# Recognition of a Bacterial DUF423 Protein by a Helical Minibinder

A tyrosine, set just ahead of a proline in one of the helices, was the most distinctive residue of the binding site on this bacterial DUF423 domain-containing protein. Beyond it stretched a largely nonpolar surface ending in tryptophans.

Target sequence: MVKKFYTLGAFFAGLAVATGSFGAHGLQKMVPIERVGAWEKAVRYQMYHAFALFFVAWAIDKWAEQERTLTSAGWSFVAGIMLFSGSVYIRVFTGDLQTEYTTFFNPAYITPLGGVMMVVGWGLLMWGVWQAKE

Starting minibinder, 82 residues: SALDEAPKVNQKAIAEEIKEVLDMAVDAGIMSKKEAKEILDLAQNPDDPFGYFDAFDKGMKIYAKSSPEKLQKFADLYDEAI

Backbone model:
Amino acid sequence: MVKKFYTLGAFFAGLAVATGSFGAHGLQKMVPIERVGAWEKAVRYQMYHAFALFFVAWAIDKWAEQERTLTSAGWSFVAGIMLFSGSVYIRVFTGDLQTEYTTFFNPAYITPLGGVMMVVGWGLLMWGVWQAKE
Amino acid sequence: SALDEAPKVNQKAIAEEIKEVLDMAVDAGIMSKKEAKEILDLAQNPDDPFGYFDAFDKGMKIYAKSSPEKLQKFADLYDEAI
């Protein structure tokens, strides 16, 4: 799990840099400025939780007896990035669809689920580290 | 020691974040106050860190049955709060 979470952390961090550069230089030519702000928040939260994956990888290596809890925190962060930041990226391009009622898969309904999953990840990480023996 | 008290403060902060989201769900009509309390109690299980997932599963089952009107109200509340 250690190598996997380091690799995922590096992947999401690199992607956040590329996505953020697009937001600064390309996106503002394609969508209203209000959506650029939402995009930038999604990039910022993605970067935070990419770094959290680095910490999870380090913590699993340090406190192997807590691997189950810490691994669960790591996957909660991955799910949180995909659901929160992923849904916001989609919403930036499909904003008009939110005013037309559609199926349950409206990305606006997914964003809160991503946010909750991030919070769960932090709760699991705190618990795993607190329970660890030094 | 000070380290022994830090997890309690942090655990309270996590519970407050979860409660804020649950309160929005209640305000949107997605769930009752009783259901929100049951979910919060699952998330705060001091003996089982995986209580968060039990809480999420219960909340998701209620969320998935909600009408589009209630889901939209909740999404609007959430977007305003963040």

Binder helix 4 lay against that tyrosine, Y109, while helices 1 and 3 covered much of the target from L113 to W130. All structures and outcomes here were predicted by computer, and none was measured in a laboratory. Each variant was compared with the parent sequence, the best design up to that point. Substitutions always refer to the binder.

## 1. F56H + E69L

F56, in helix 3, packed against target V116 and M117, while E69, in helix 4, had no steady contact. The pair was predicted to be very harmful, and no reliable complex emerged. A polar histidine may suit that greasy patch poorly, although its effect could not be separated from that of E69L.

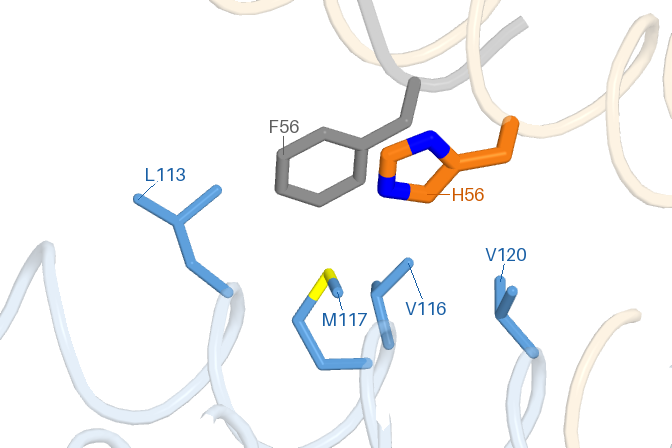
F56H beside target L113, V116, M117 and V120, with the old side chain in gray, the new one in orange and target residues in blue. Here and below, any dashes link polar atoms that lie close in one sampled model; a bond that most other predictions lack is treated as absent in the text.

## 2. P49G + Q72E

P49, in helix 3, rested on target T69 and W127, and Q72, in helix 4, packed on and hydrogen-bonded to Y109. The calculation strongly disfavored this variant. G49 only grazed L124 and W127, E72 hardly reached Y109, and binder I14 and F50 lost contact with V119 and T69, respectively. Loosening at either end of the interface could have been responsible.

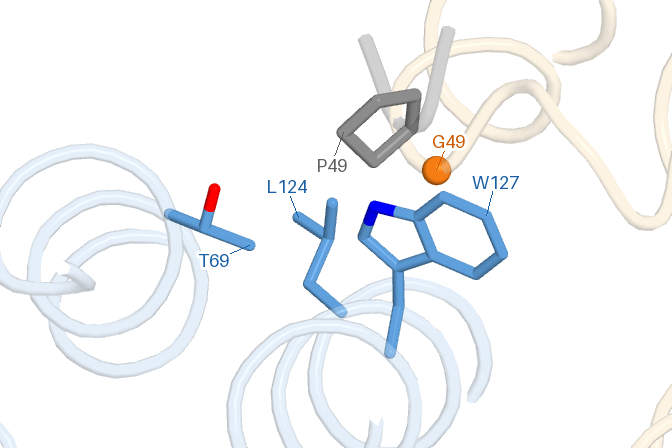
P49G with target T69, L124 and W127.

## 3. P68V + Q72R

Both original residues, in helix 4, hydrogen-bonded to target Y109, P68 through its backbone. The result was a large predicted loss, with no dependable binding mode. Losing the proline may have shifted the backbone, or the long arginine may have fitted badly.

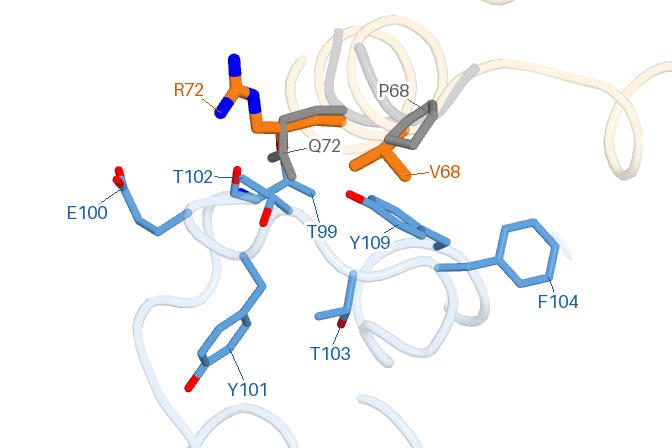
P68V and Q72R with target T99 through F104 and Y109.

## 4. N10G

N10, in helix 1, packed on target M126. Its replacement was predicted to be beneficial and entered the parent sequence. G10 barely brushed M126, so no new contact explained the gain. Perhaps a polar amide had been an awkward neighbor for methionine.

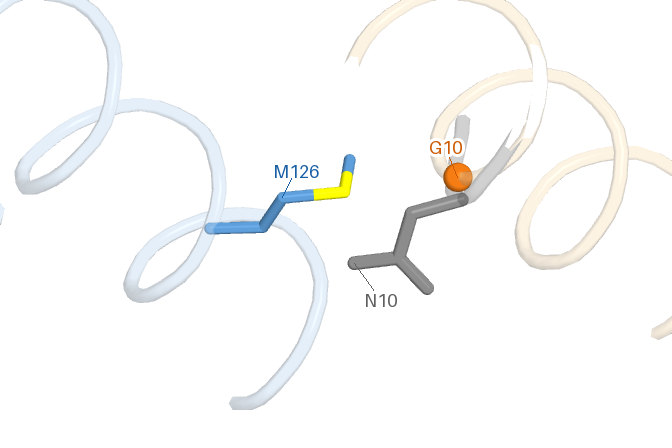
N10G next to target M126.

## 5. M60E

M60, in helix 3, lay against target L113. Glutamate here was expected to hurt badly, and the binder could no longer be placed with confidence. Burying a carboxylate against leucine probably costs hydration without offering a polar partner in return.

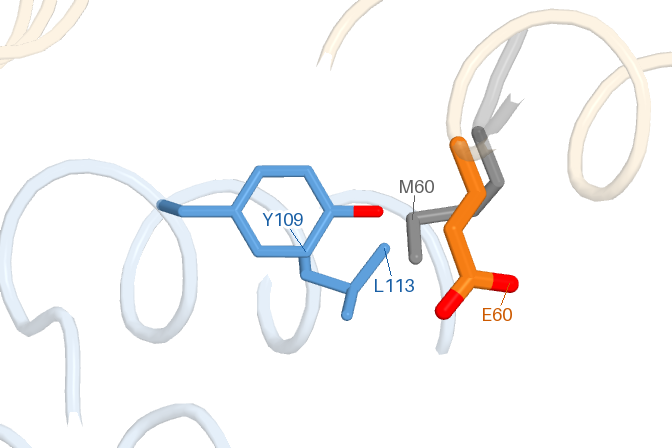
M60E with target Y109 and L113.

## 6. Y63F

Y63, in helix 3, packed on target L113 and hydrogen-bonded to the backbone of Y109. The substitution was predicted to be severely deleterious, leaving no credible pose. Since phenylalanine lacks only the hydroxyl, that hydrogen bond probably helped fix the binder in position.

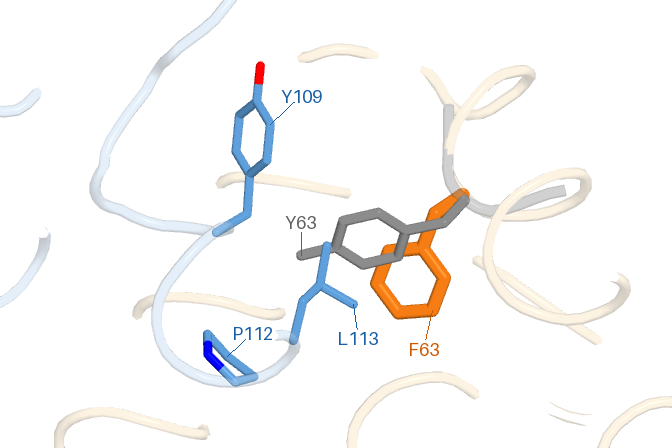
Y63F with target Y109, P112 and L113.

## 7. F53G

F53, in helix 3, packed against target S72, V120 and L124. A large predicted loss followed, and the placement of the binder became uncertain. Glycine presumably left a cavity, and it may also have destabilized the helix.

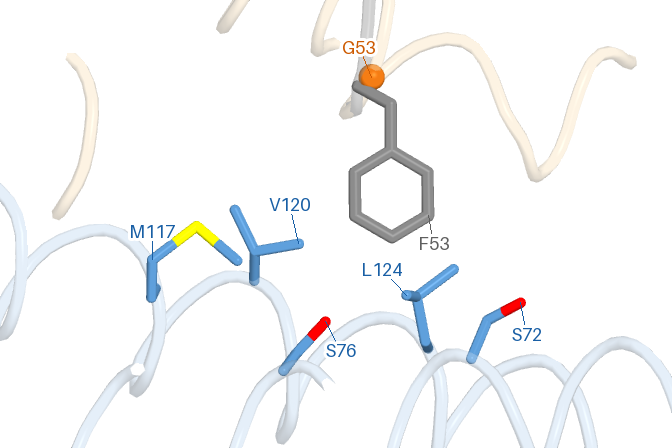
F53G with target S72, S76, M117, V120 and L124.

## 8. L3E

L3, near the start of helix 1, only skimmed target W130. The change was predicted to be neutral and was not retained. E3 made equally little contact, although binder I18 regained its packing on V119. This peripheral position seemed to tolerate a charge.

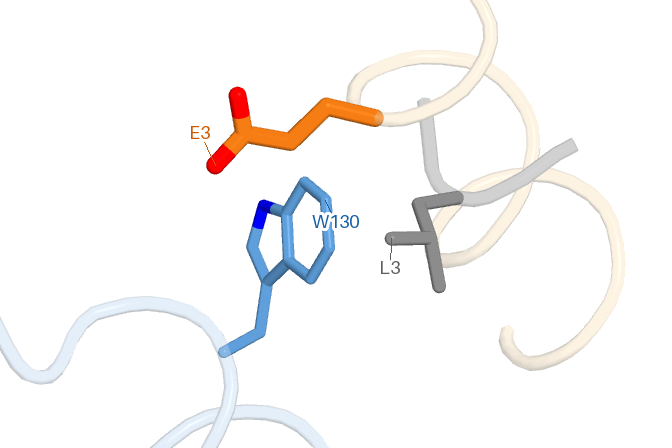
L3E near target W130.

## 9. Q72N + I82V

Q72 packed on and hydrogen-bonded to target Y109, while the terminal I82 packed on F84 and hydrogen-bonded through its backbone to K41. The pair was predicted to be harmless but no improvement, so the parent sequence stood. N72 and V82 preserved all these interactions, probably because each shortened the side chain without changing its chemistry.

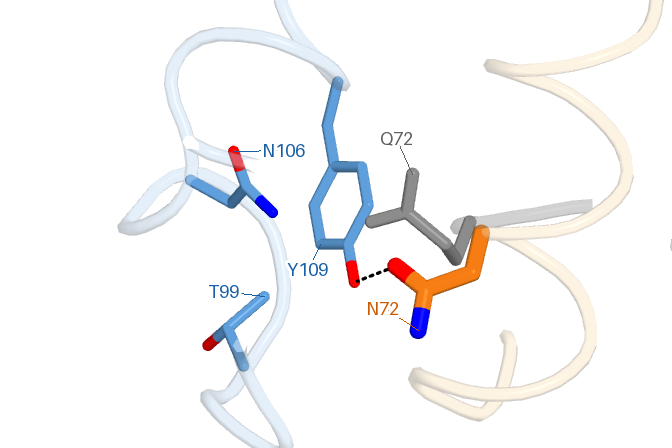
Q72N with target T99, N106 and Y109.

## 10. Q11Y + N45F

Q11, in helix 1, packed on target M126, and the loop residue N45 lightly touched W127. The calculation disfavored the combination. Y11 reached both M126 and W127, whereas F45 found no steady partner. An exposed phenylalanine or an altered loop may have been costly, but neither substitution was tested alone.

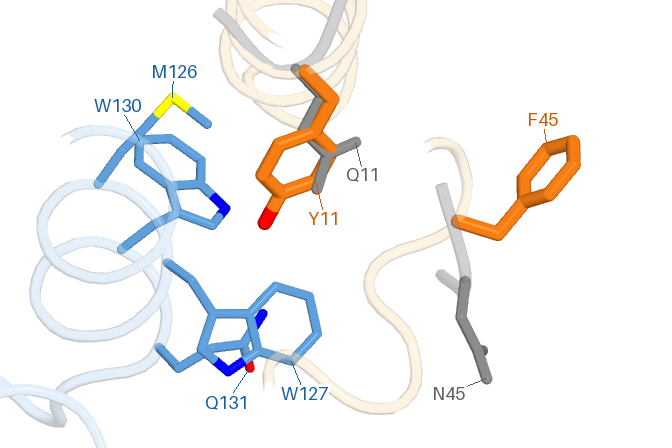
Q11Y and N45F with target M126, W127, W130 and Q131.

## 11. P68L + D79Q

In helix 4, the backbone of P68 hydrogen-bonded to target Y109, and D79 formed a salt bridge with R91. This variant was predicted to be highly deleterious and yielded no trustworthy complex. Neutral glutamine cannot form that salt bridge, and leucine lacks the backbone constraint of proline. Either change might have sufficed.

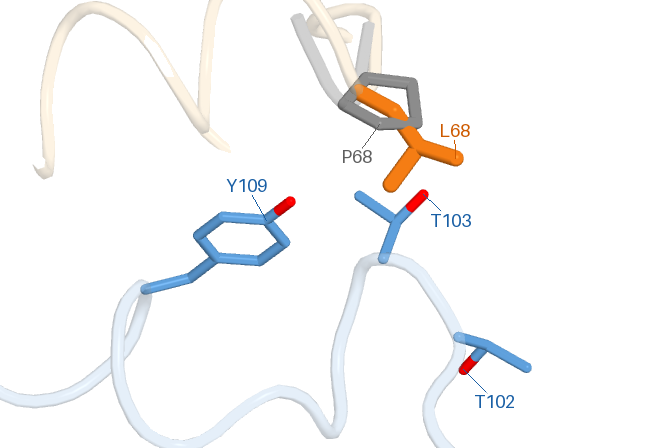
P68L with target T102, T103 and Y109.

## 12. L3E + F53Y

L3 had marginal contact with target W130, and F53 sat against S72, V120 and L124. Together the substitutions gave a predicted gain, and both joined the parent sequence. E3 remained peripheral, while Y53 kept the ring's packing and added hydrogen bonds to S76 and the backbone of S72. Because L3E alone had been neutral, the credit probably belonged to the tyrosine, whose hydroxyl suited the polar edge of this nonpolar patch.

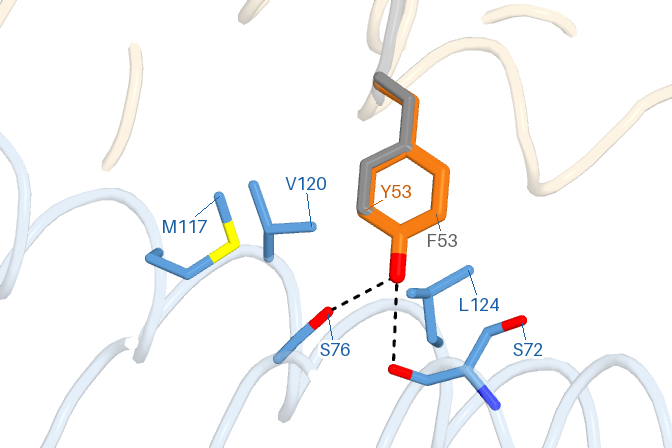
F53Y with target S72, S76, M117, V120 and L124.

## 13. Y63F

In the updated parent sequence, Y63 still packed on target L113 and bonded to the Y109 backbone. Phenylalanine was again predicted to be very harmful, with no reliable pose. The new hydrogen bonds at position 53 apparently could not make up for the missing hydroxyl.

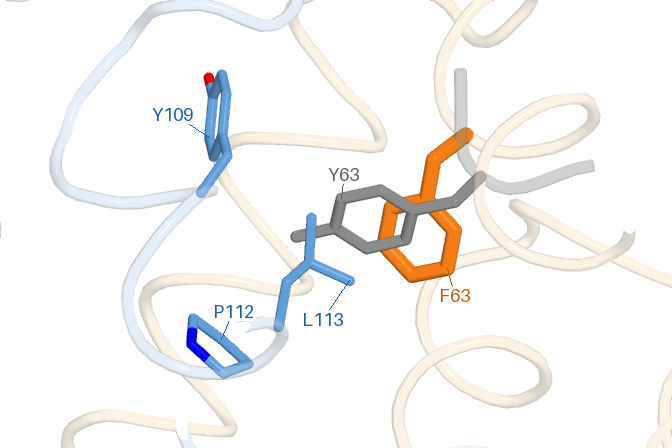
Y63F in the updated binder, with target Y109, P112 and L113.

## 14. I14D

I14, in helix 1, packed against target V119, W122, G123 and M126. Aspartate was expected to hurt considerably. D14 touched only G123, and binder F50 lost T69, although Y78 gained packing on F84 and I82 on K41. A short, charged side chain was probably unable to cover this hydrophobic surface.

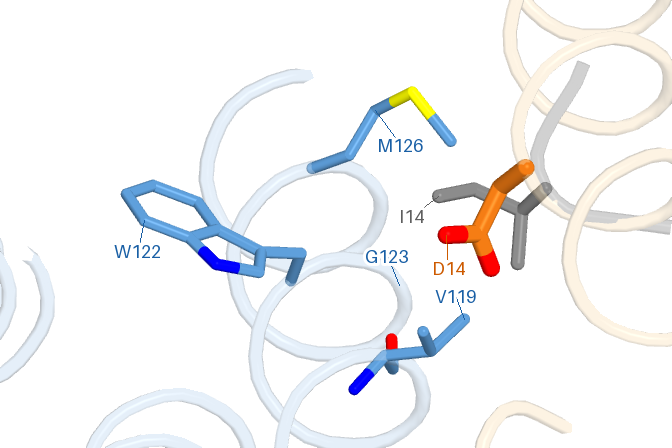
I14D with target V119, W122, G123 and M126.

## 15. Y52A

Y52, in helix 3, lay across target V120, G123 and L124. Trimming it brought a predicted loss, though a milder one than I14D. A52 reached only V120. The ring had likely filled the hollow above G123, which has no side chain.

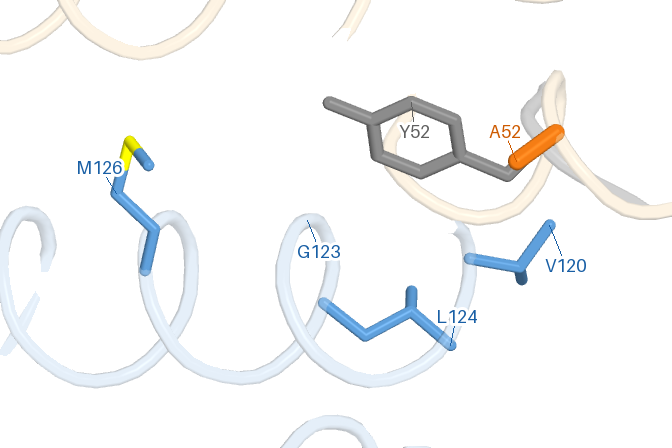
Y52A with target V120, G123, L124 and M126.

## 16. P7F

P7, in helix 1, packed on target W130. Phenylalanine was predicted to be helpful and was carried forward. F7 contacted M126, W127 and W130, and binder D4 gained a hydrogen bond to W130, while I14 lost W122. The larger ring plausibly suited this aromatic cluster, and removing a proline may have steadied the helix.

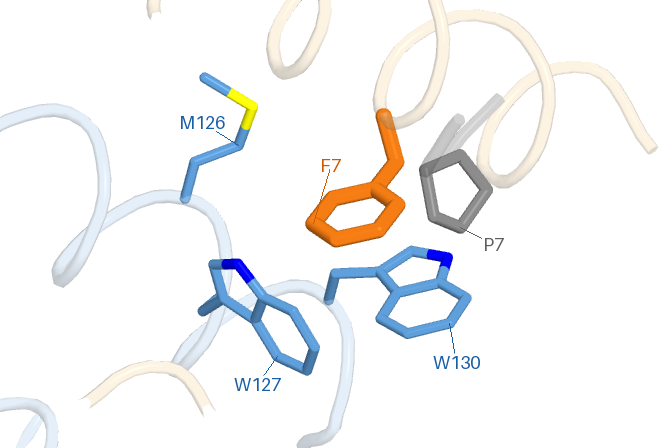
P7F with target M126, W127 and W130.

## 17. P49L

P49 still rested on target T69 and W127. Leucine was strongly disfavored by the calculation, although it touched the same residues. Binder F50 lost S72 and L124, and D4 lost its hydrogen bond to W130, while E3 and D4 now packed on that tryptophan. Proline may have set the local geometry of helix 3, an idea also consistent with the earlier variant containing P49G.

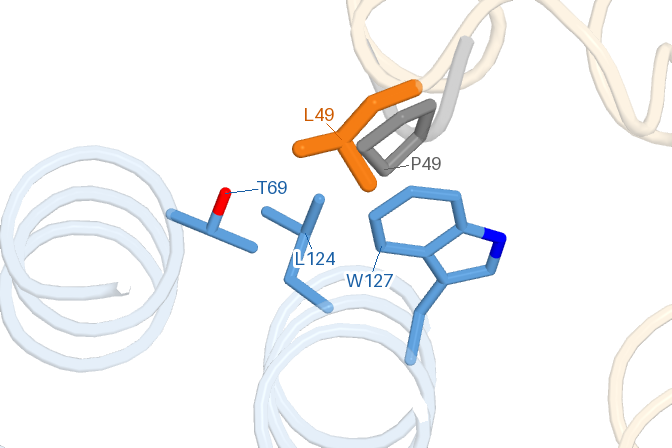
P49L with target T69, L124 and W127.

## The resulting design

The best design, variant 16, carried L3E + P7F + N10G + F53Y. It was predicted to be far better than the starting sequence, and its interface was modelled with confidence.

Final sequence: SAEDEAFKVGQKAIAEEIKEVLDMAVDAGIMSKKEAKEILDLAQNPDDPFGYYDAFDKGMKIYAKSSPEKLQKFADLYDEAI

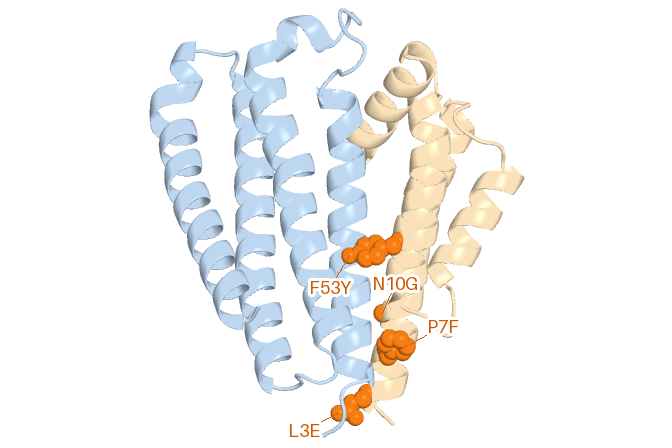
The final complex, with the target in pale blue, the binder in pale orange and side chains that differ from the start as orange spheres.

## What the target asks of a binder

The predictions favored hydrophobic coverage of the target from L113 to W130, supplied by binder F7, I14, Y52, M60 and probably F56. They also favored tyrosines whose hydroxyls found partners: Y53 at target S72 and S76, and Y63 at the Y109 backbone. Proline was preferred at binder position 49 and glycine over asparagine at 10, while position 3 accepted a charge.

In helix 4, the evidence came only from paired substitutions. It supported keeping P68, an amide at 72 beside target Y109, and D79 opposite target R91, with isoleucine or valine at 82.

The calculations argued against acidic residues at binder positions 14 and 60, against stripping the rings from 52 and 53, and against removing the hydroxyl at 63. Added aromatic bulk was not a general remedy: it was favored at position 7, against the tryptophans, but disfavored at 11 and 45 together.